# Side-chain changes in a minibinder against a bacterial glyoxalase-like protein

Let's begin with a methionine. It lies on a strand of our target, a bacterial glyoxalase-like domain-containing protein, and tryptophan, phenylalanine and valine side chains from our 74-residue minibinder gather around it.

Here is the target: MIKFHQIMLYVENQEKIAQFWVEHLNFVIKQNNNDSGVPIIVISDGRENGTEIVLHDKNLIARYQPELNLGTPSILLSTTQDIDTLYKQFKSKKITVGELMTLPTGQQVFNFADPENNYFAIIQAR

Here is the starting binder: NKVEWEKVEEKKNKDGSTTTVYRPKDDNGKVTVIVVEKKEGNRTRLTVLLIFKNDDGSVQPYSFTLYEDDDDDQ

The two are predicted to dock like this:
Amino acid sequence: MIKFHQIMLYVENQEKIAQFWVEHLNFVIKQNNNDSGVPIIVISDGRENGTEIVLHDKNLIARYQPELNLGTPSILLSTTQDIDTLYKQFKSKKITVGELMTLPTGQQVFNFADPENNYFAIIQAR
Amino acid sequence: NKVEWEKVEEKKNKDGSTTTVYRPKDDNGKVTVIVVEKKEGNRTRLTVLLIFKNDDGSVQPYSFTLYEDDDDDQ
């Protein structure tokens, strides 16, 4: 089964945006990583295993990928189906896909585009 | 096929965590992976930042967090 997993927002001020969601939308902060390499704040509506919003530092991303076109949130999906099978099905249907990769940390992931070139990523659950 | 990753940067942060930057050895500029590893009691936290460059040239980051337990008996 494919599920919404996380939605990525790119912001200049992570703390200010997190407080906006907490104060006005009654969200909770699930994680506030102060790791100096990749500071990330994760917020959610408080439901167990619910979809999360991940606040990324826009300027950090630009340092690693200067050709930055960040205007819309990114959506990360997860699948409990075998991701290799799903990937092959997408290719057989002529869906635009990147490479199916195993990350250095062991997770399998690929990205794809819909017919209007909106991009998404899918990660293997568990 | 399996991507072979190259460690292109590694640094120790002020809080004791370690940041490692990976790119594919056949680097076509399409992906960068950043991993921050921090020891937290009995487990190690890995914060993973995955940056895709899509075929249309747009860039989309993703991130997630993993935990590795120190318990070797399980």
């Amino acid at each position: 089964m494919i599920k919404f997993h996380q939605i990525m927002l790119y912001v200049e001020n992570q703390e200010k945006i997190a407080q906006f969601w907490v104060e006005h939308l009654n969200f909770v902060i699930k994680q506030n990583n102060n790791d100096s390499g990749v500071p990330i704040i994760v917020i959610s509506d408080g439901r167990e295993n619910g979809t999360e919003i991940v606040l990324h530092d826009k300027n950090l991303i630009a340092r690693y990928q200067p050709e930055l076109n960040l205007g819309t949130p990114s959506i990360l999906l997860s699948t409990t189906q075998d991701i290799d099978t799903l990937y092959k099905q997408f290719k057989s249907k002529k869906i635009t896909v990147g490479e199916l990769m195993t990350l250095p940390t062991g997770q399998q992931v690929f990205n794809f585009a819909d017919p209007e070139n909106n991009y998404f990523a899918i990660i293997q659950a568990r | 096929n399996k991507v072979e990753w190259e460690k292109v940067e590694e640094k120790k942060n002020k809080d004791g965590s370690t940041t490692t930057v990976y790119r594919p050895k056949d680097d076509n500029g399409k992906v960068t992976v950043i991993v921050v590893e921090k020891k937290e009691g009995n487990r190690t936290r890995l914060t993973v930042l995955l940056i895709f460059k899509n075929d249309d040239g747009s860039v989309q980051p993703y991130s997630f967090t993993l935990y590795e337990d120190d318990d070797d008996d399980q």

That methionine is target Met101, part of a broad site that the binder meets mostly with its strands. All the structures and binding effects here are computed, and only experiments could confirm them. We compare each mutant with the template, meaning the best design so far.

1. We put methionine in place of Pro61, on binder strand 5, and the prediction flags a possible large gain in affinity. Proline rests against target Tyr10 and Ile61. Methionine keeps both, reaches His56 and Leu68, and makes backbone hydrogen bonds to Tyr10 and Ser74. Proline has no amide hydrogen to donate, so both the freed backbone and the longer side chain plausibly help. This mutant becomes the template.

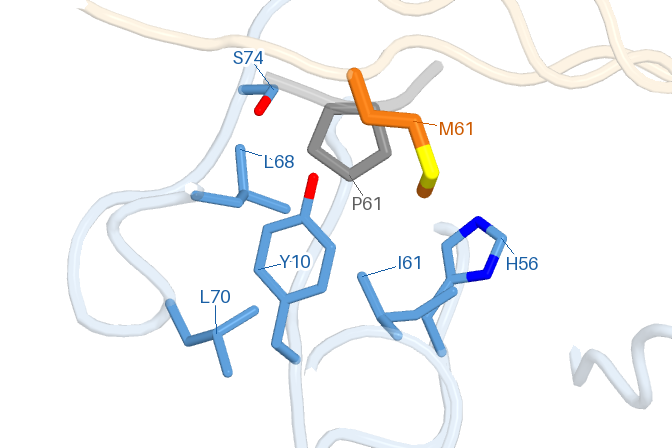
Methionine (orange) in place of binder Pro61 (gray), with target Tyr10, His56, Ile61, Leu68 and Ser74 in blue. These views use one predicted model apiece and draw its polar contacts as dashes; the description keeps to bonds found in a majority of the models.

2. Per the model, phenylalanine in place of Ser63, on strand 5, probably lowers affinity. Serine's hydrogen bond to target His56 gives way to ring packing against Met8, Ile40, Val54 and His56. Meanwhile binder Met61 loses touch with target Tyr10 and Leu68, which suggests the added bulk disturbs its neighbor. We keep serine.

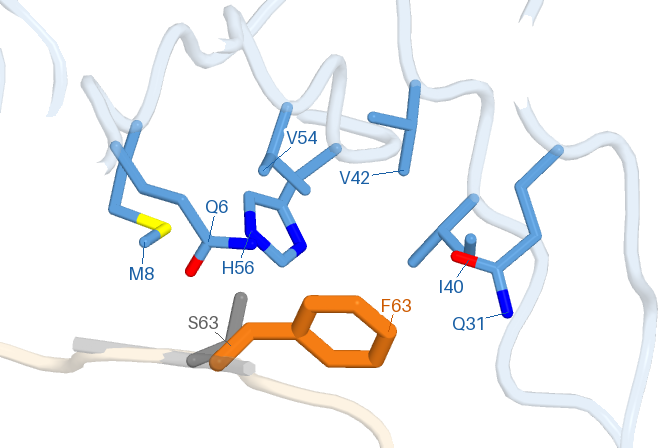
Phenylalanine in place of binder Ser63, with target Met8, Ile40, Val54 and His56.

3. If we put tyrosine in place of Phe52, on strand 4, the mutant is predicted to roughly match the template. Either ring lies against target Met101 and Asn111, and the hydroxyl finds no new partner. Phenylalanine stays.

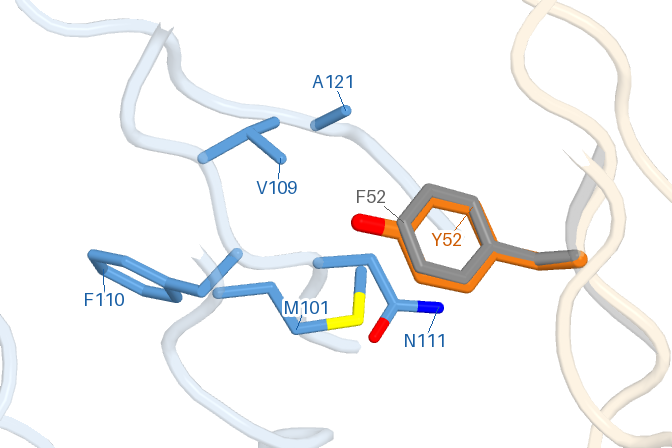
Tyrosine in place of binder Phe52, with target Met101 and Asn111.

4. With tyrosine in place of Val48, on strand 4, modelled binding is down against the template. Valine only grazes target Thr105, whereas tyrosine hydrogen-bonds to it and also reaches Leu103. But binder Val33 and Val35 lose their contacts with target Pro104 and Thr105, so the ring may crowd that loop. We keep valine.

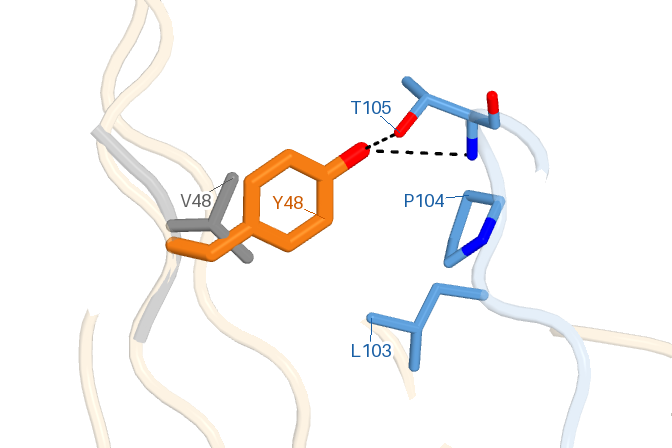
Tyrosine in place of binder Val48, with target Leu103, Pro104 and Thr105.

5. Glutamate in place of Asn1, isoleucine in place of Val59 and aspartate in place of Leu66 probably leave predicted binding about as tight. The binder's first residue still just brushes target Leu100. On strand 5, isoleucine adds target Gln65, while aspartate trades packing against Thr105 and Gln107 for a hydrogen bond to Gln107. These effects may be small or may cancel, and none is carried forward.

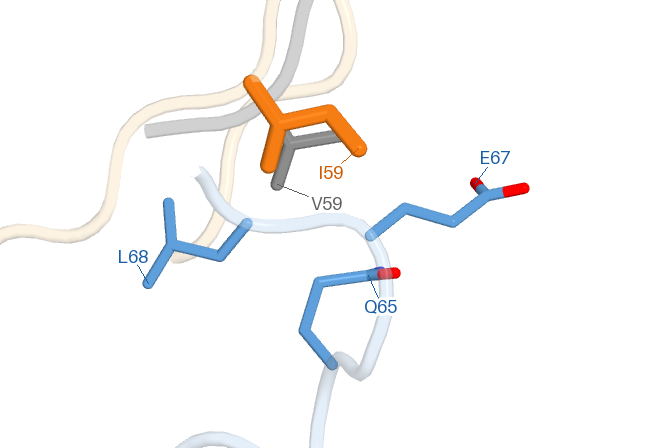
Isoleucine in place of binder Val59, with target Gln65, Glu67 and Leu68.

6. For glutamate in place of Lys53, on strand 4, the prediction flags a possible loss of affinity. Lysine forms a salt bridge with target Glu67, while glutamate has no lasting contact. Offering an acid to another acid is the likely problem, and lysine stays.

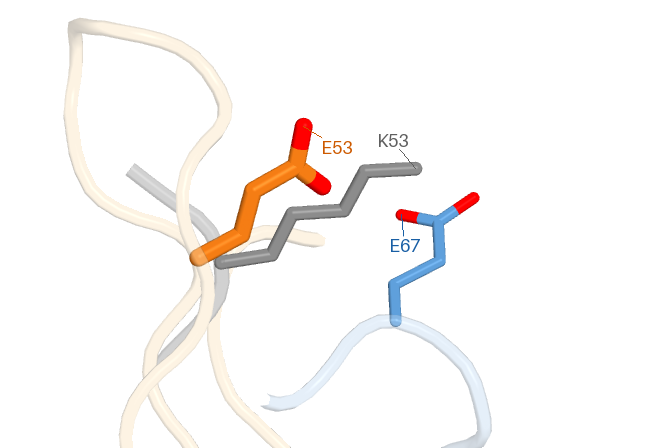
Glutamate in place of binder Lys53, with target Glu67.

7. According to the model, glycine in place of Met61 probably lowers affinity a great deal. The backbone hydrogen bonds to target Tyr10 and Ser74 survive, but the packing against Tyr10, His56, Ile61 and Leu68 disappears. Those bonds alone therefore seem insufficient, and glycine's flexibility may also loosen the strand. We keep methionine.

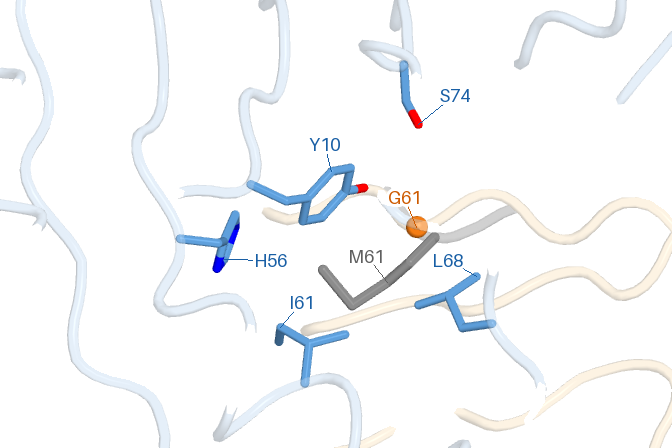
Glycine in place of binder Met61, with target Tyr10, His56, Ile61, Leu68 and Ser74.

8. If we put histidine in place of Leu50, on strand 4, the template is expected to remain the better binder. Both side chains touch target Leu103 and Val109, so the contacts alone don't explain it. Presumably a polar ring suits that greasy patch less well than leucine, which stays.

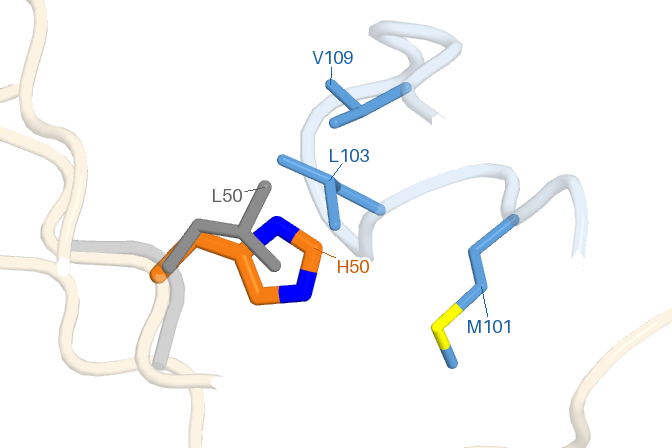
Histidine in place of binder Leu50, with target Met101, Leu103 and Val109.

9. With tyrosine in place of Val36, lysine in place of Arg45 and isoleucine in place of Phe52, computed binding is essentially flat. On strand 3, tyrosine extends the contact with target Val38 to Ser36 and Gly37. On strand 4, lysine hydrogen-bonds to target Asn33 but lacks arginine's salt bridge to Asp35, and isoleucine keeps Asn111 while losing Met101. Gains may offset losses, and the template is unchanged.

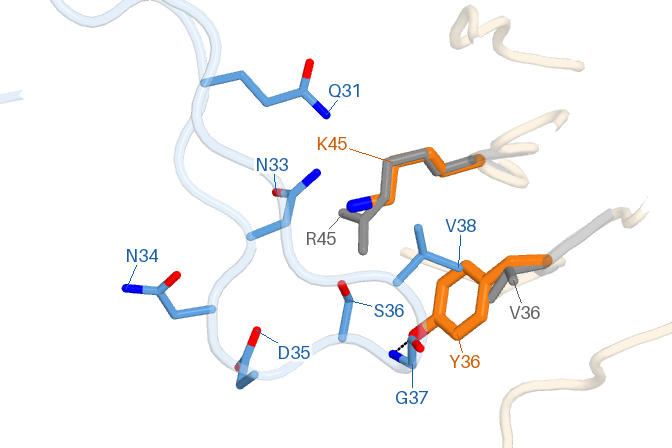
Tyrosine and lysine in place of binder Val36 and Arg45, with the target stretch from Asn33 to Val38.

10. Alanine in place of both Leu46 and Lys53, with isoleucine in place of Asn54, probably leaves predicted binding much weaker. These strand 4 mutations remove, respectively, a glancing contact with target Thr105, the salt bridge to Glu67 and a hydrogen bond to Asn111. The polar losses look the likelier cause, though we can't divide the blame. We keep the template.

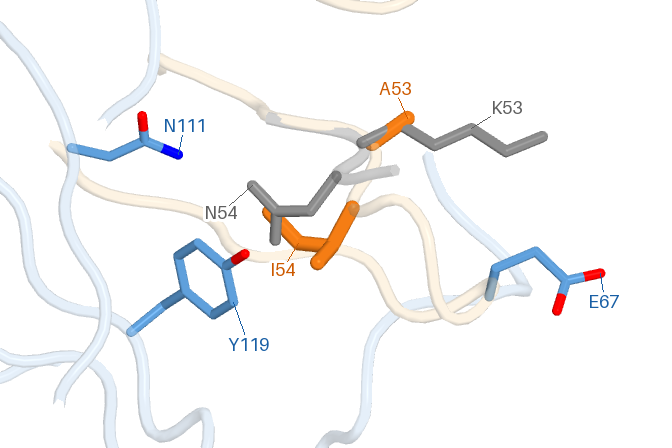
Isoleucine and alanine in place of binder Asn54 and Lys53, with target Glu67, Asn111 and Tyr119.

11. For leucine in place of Tyr62, on strand 5, the model flags a possible large loss of affinity. Tyrosine lies against target Ser74, Ile75, Leu76, Phe120 and Ala121 and hydrogen-bonds to the backbone of Tyr119. Leucine picks up Met8 but retains only Leu76 and Ala121, apparently too small to fill the space. Tyrosine stays.

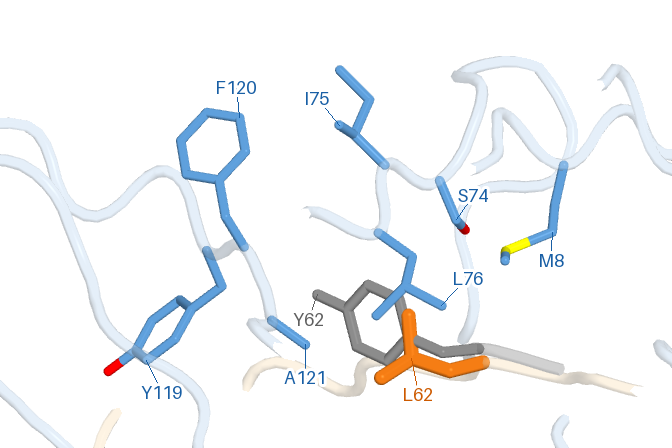
Leucine in place of binder Tyr62, with target Met8, Ser74, Ile75, Leu76, Phe120 and Ala121.

12. Per the model, phenylalanine in place of Leu46, tryptophan in place of Phe52 and asparagine in place of Asp56 probably lower affinity. Phenylalanine finds no stable partner, and the loop asparagine, like the aspartate, merely skims target Asn117 and Tyr119. Tryptophan actually adds target Val109 and Phe110, so the contacts leave this loss unexplained. We adopt none of these.

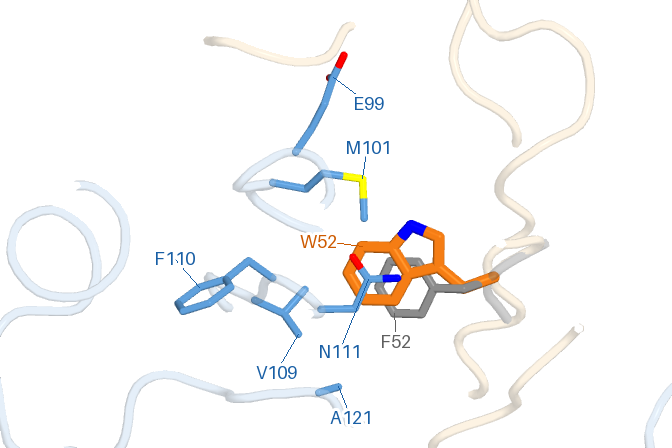
Tryptophan in place of binder Phe52, with target Met101, Val109, Phe110 and Asn111.

13. If we put arginine in place of Asp15, aspartate in place of Val36 and phenylalanine in place of Leu66, the mutant is predicted to outperform the template. Arginine, in a binder loop, removes a negative charge near target Asp35 and hydrogen-bonds to the backbone of Asn34. The new aspartate keeps target Val38 and adds hydrogen bonds to Ser36 and the Gly37 backbone. Phenylalanine covers target Thr105 and Gln107, as leucine does. A better polar match to the loop around target Asp35 is plausible, but no mutation is tested alone. All three enter the template.

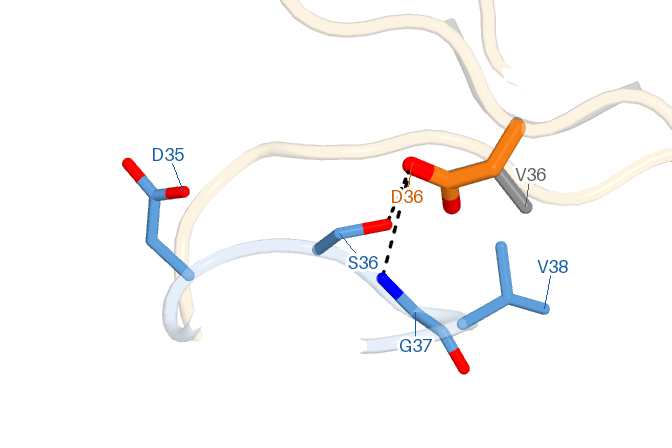
Aspartate in place of binder Val36, with target Asp35, Ser36, Gly37 and Val38.

14. With threonine in place of Val35, glycine in place of Arg45 and alanine in place of Ile51, modelled binding is sharply down. On strand 3, threonine hardly reaches valine's partner, target Thr105. On strand 4, glycine gives up target Asn33 and the Asp35 salt bridge, and alanine lets go of Gln65. Any of these losses could contribute, and the template stands.

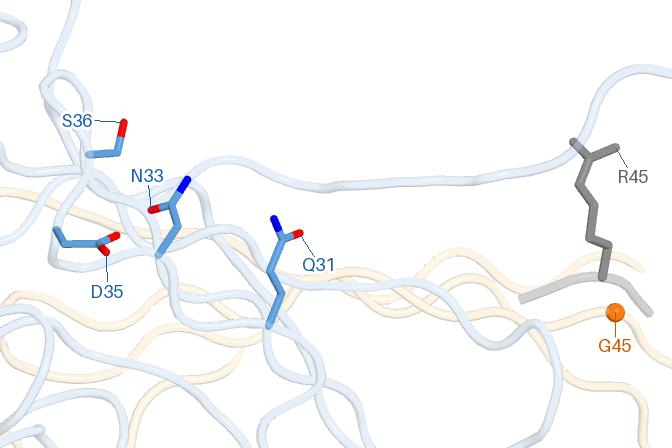
Glycine in place of binder Arg45, with target Asn33 and Asp35.

15. Aspartate in place of Phe52 probably leaves the binder holding less tightly in the prediction. It hydrogen-bonds to target Asn111 but abandons Met101. Isoleucine also loses Met101, in a combined mutant that holds level, so the cost may lie in bringing a charge into partly nonpolar surroundings. Phenylalanine stays.

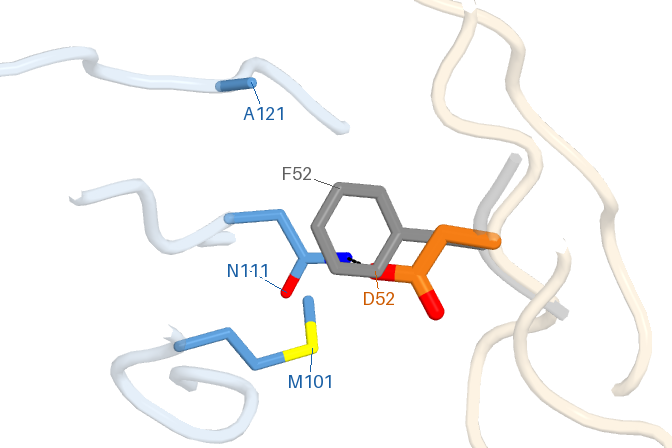
Aspartate in place of binder Phe52, with target Met101, Asn111 and Ala121.

16. For alanine in place of Arg15, methionine in place of Leu49 and aspartate in place of Ser63, the prediction flags a possible large drop in affinity. Alanine loses the hydrogen bond to target Asn34, while methionine, on strand 4, keeps leucine's contact with Val38. Aspartate still bonds to target His56 but presses a charge against Met8. Burying that charge may be costly, though its effect isn't isolated. We keep the template.

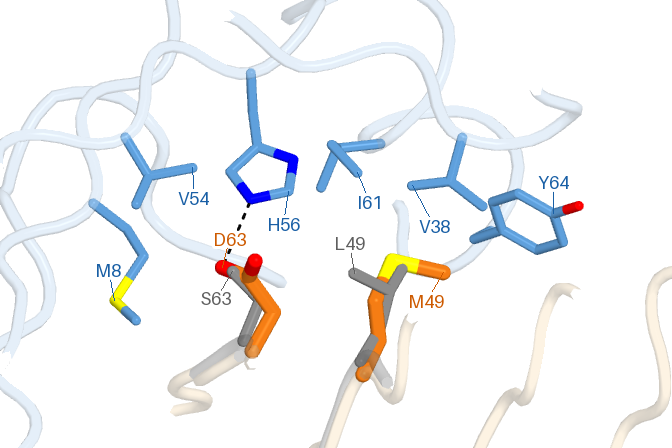
Aspartate and methionine in place of binder Ser63 and Leu49, with target Met8, Val38 and His56.

17. By the model's estimate, phenylalanine in place of Arg45 probably lowers affinity. The ring keeps target Asn33 and adds Gln31 and Ile40, but the Asp35 salt bridge goes. Lysine also lacks that bridge, in a combined mutant that holds level, so what matters may be a positive, polar group near this acid. Arginine stays.

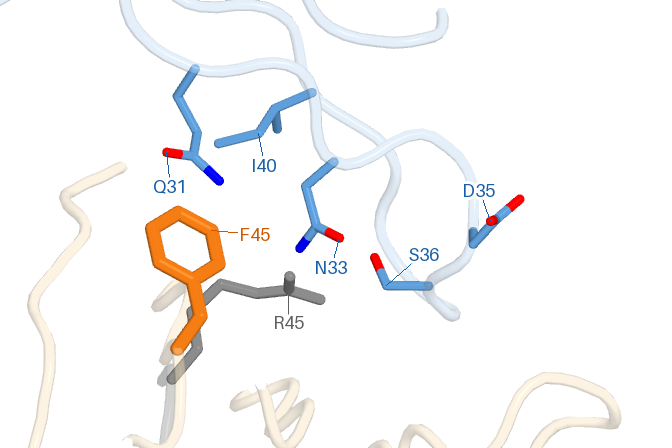
Phenylalanine in place of binder Arg45, with target Gln31, Asn33, Asp35 and Ile40.

The best design overall is therefore mutant 13, which differs from the start by Arg15, Asp36, Met61 and Phe66. It is predicted to bind far better than the starting binder, and its interface is modelled with confidence.

Here is its sequence: NKVEWEKVEEKKNKRGSTTTVYRPKDDNGKVTVIVDEKKEGNRTRLTVLLIFKNDDGSVQMYSFTFYEDDDDDQ

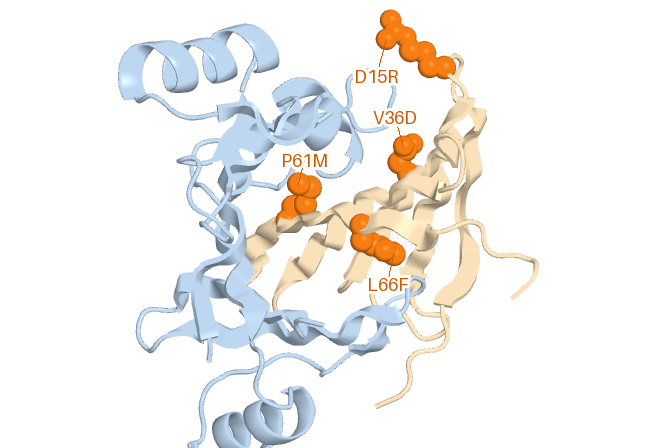
The final complex, with the target pale blue, the binder pale orange and binder Arg15, Asp36, Met61 and Phe66 as orange spheres.

So what does this target want? On binder strand 5, the predictions favor a long nonpolar side chain with a free backbone amide at 61, a large aromatic at 62 and a small, neutral polar residue at 63. On strand 4, they favor a compact valine at 48, leucine at 50, and phenylalanine or tyrosine at 52, facing the target stretch from Met101 to Asn111.

Around that core, they favor positive charges at binder 45 and 53, opposite target Asp35 and Glu67. Binder Arg15, Asp36 and Phe66 are favored as a set, while support for Val35, Ile51 and Asn54 comes only from combined mutants.

The predictions argue against shrinking binder 61 or 62, forcing rings into 48 or 63, putting histidine at 50 or aspartate at 52, and facing target Glu67 with another acid. Extra contacts at one position are no guarantee of better predicted binding, especially when neighboring residues lose theirs.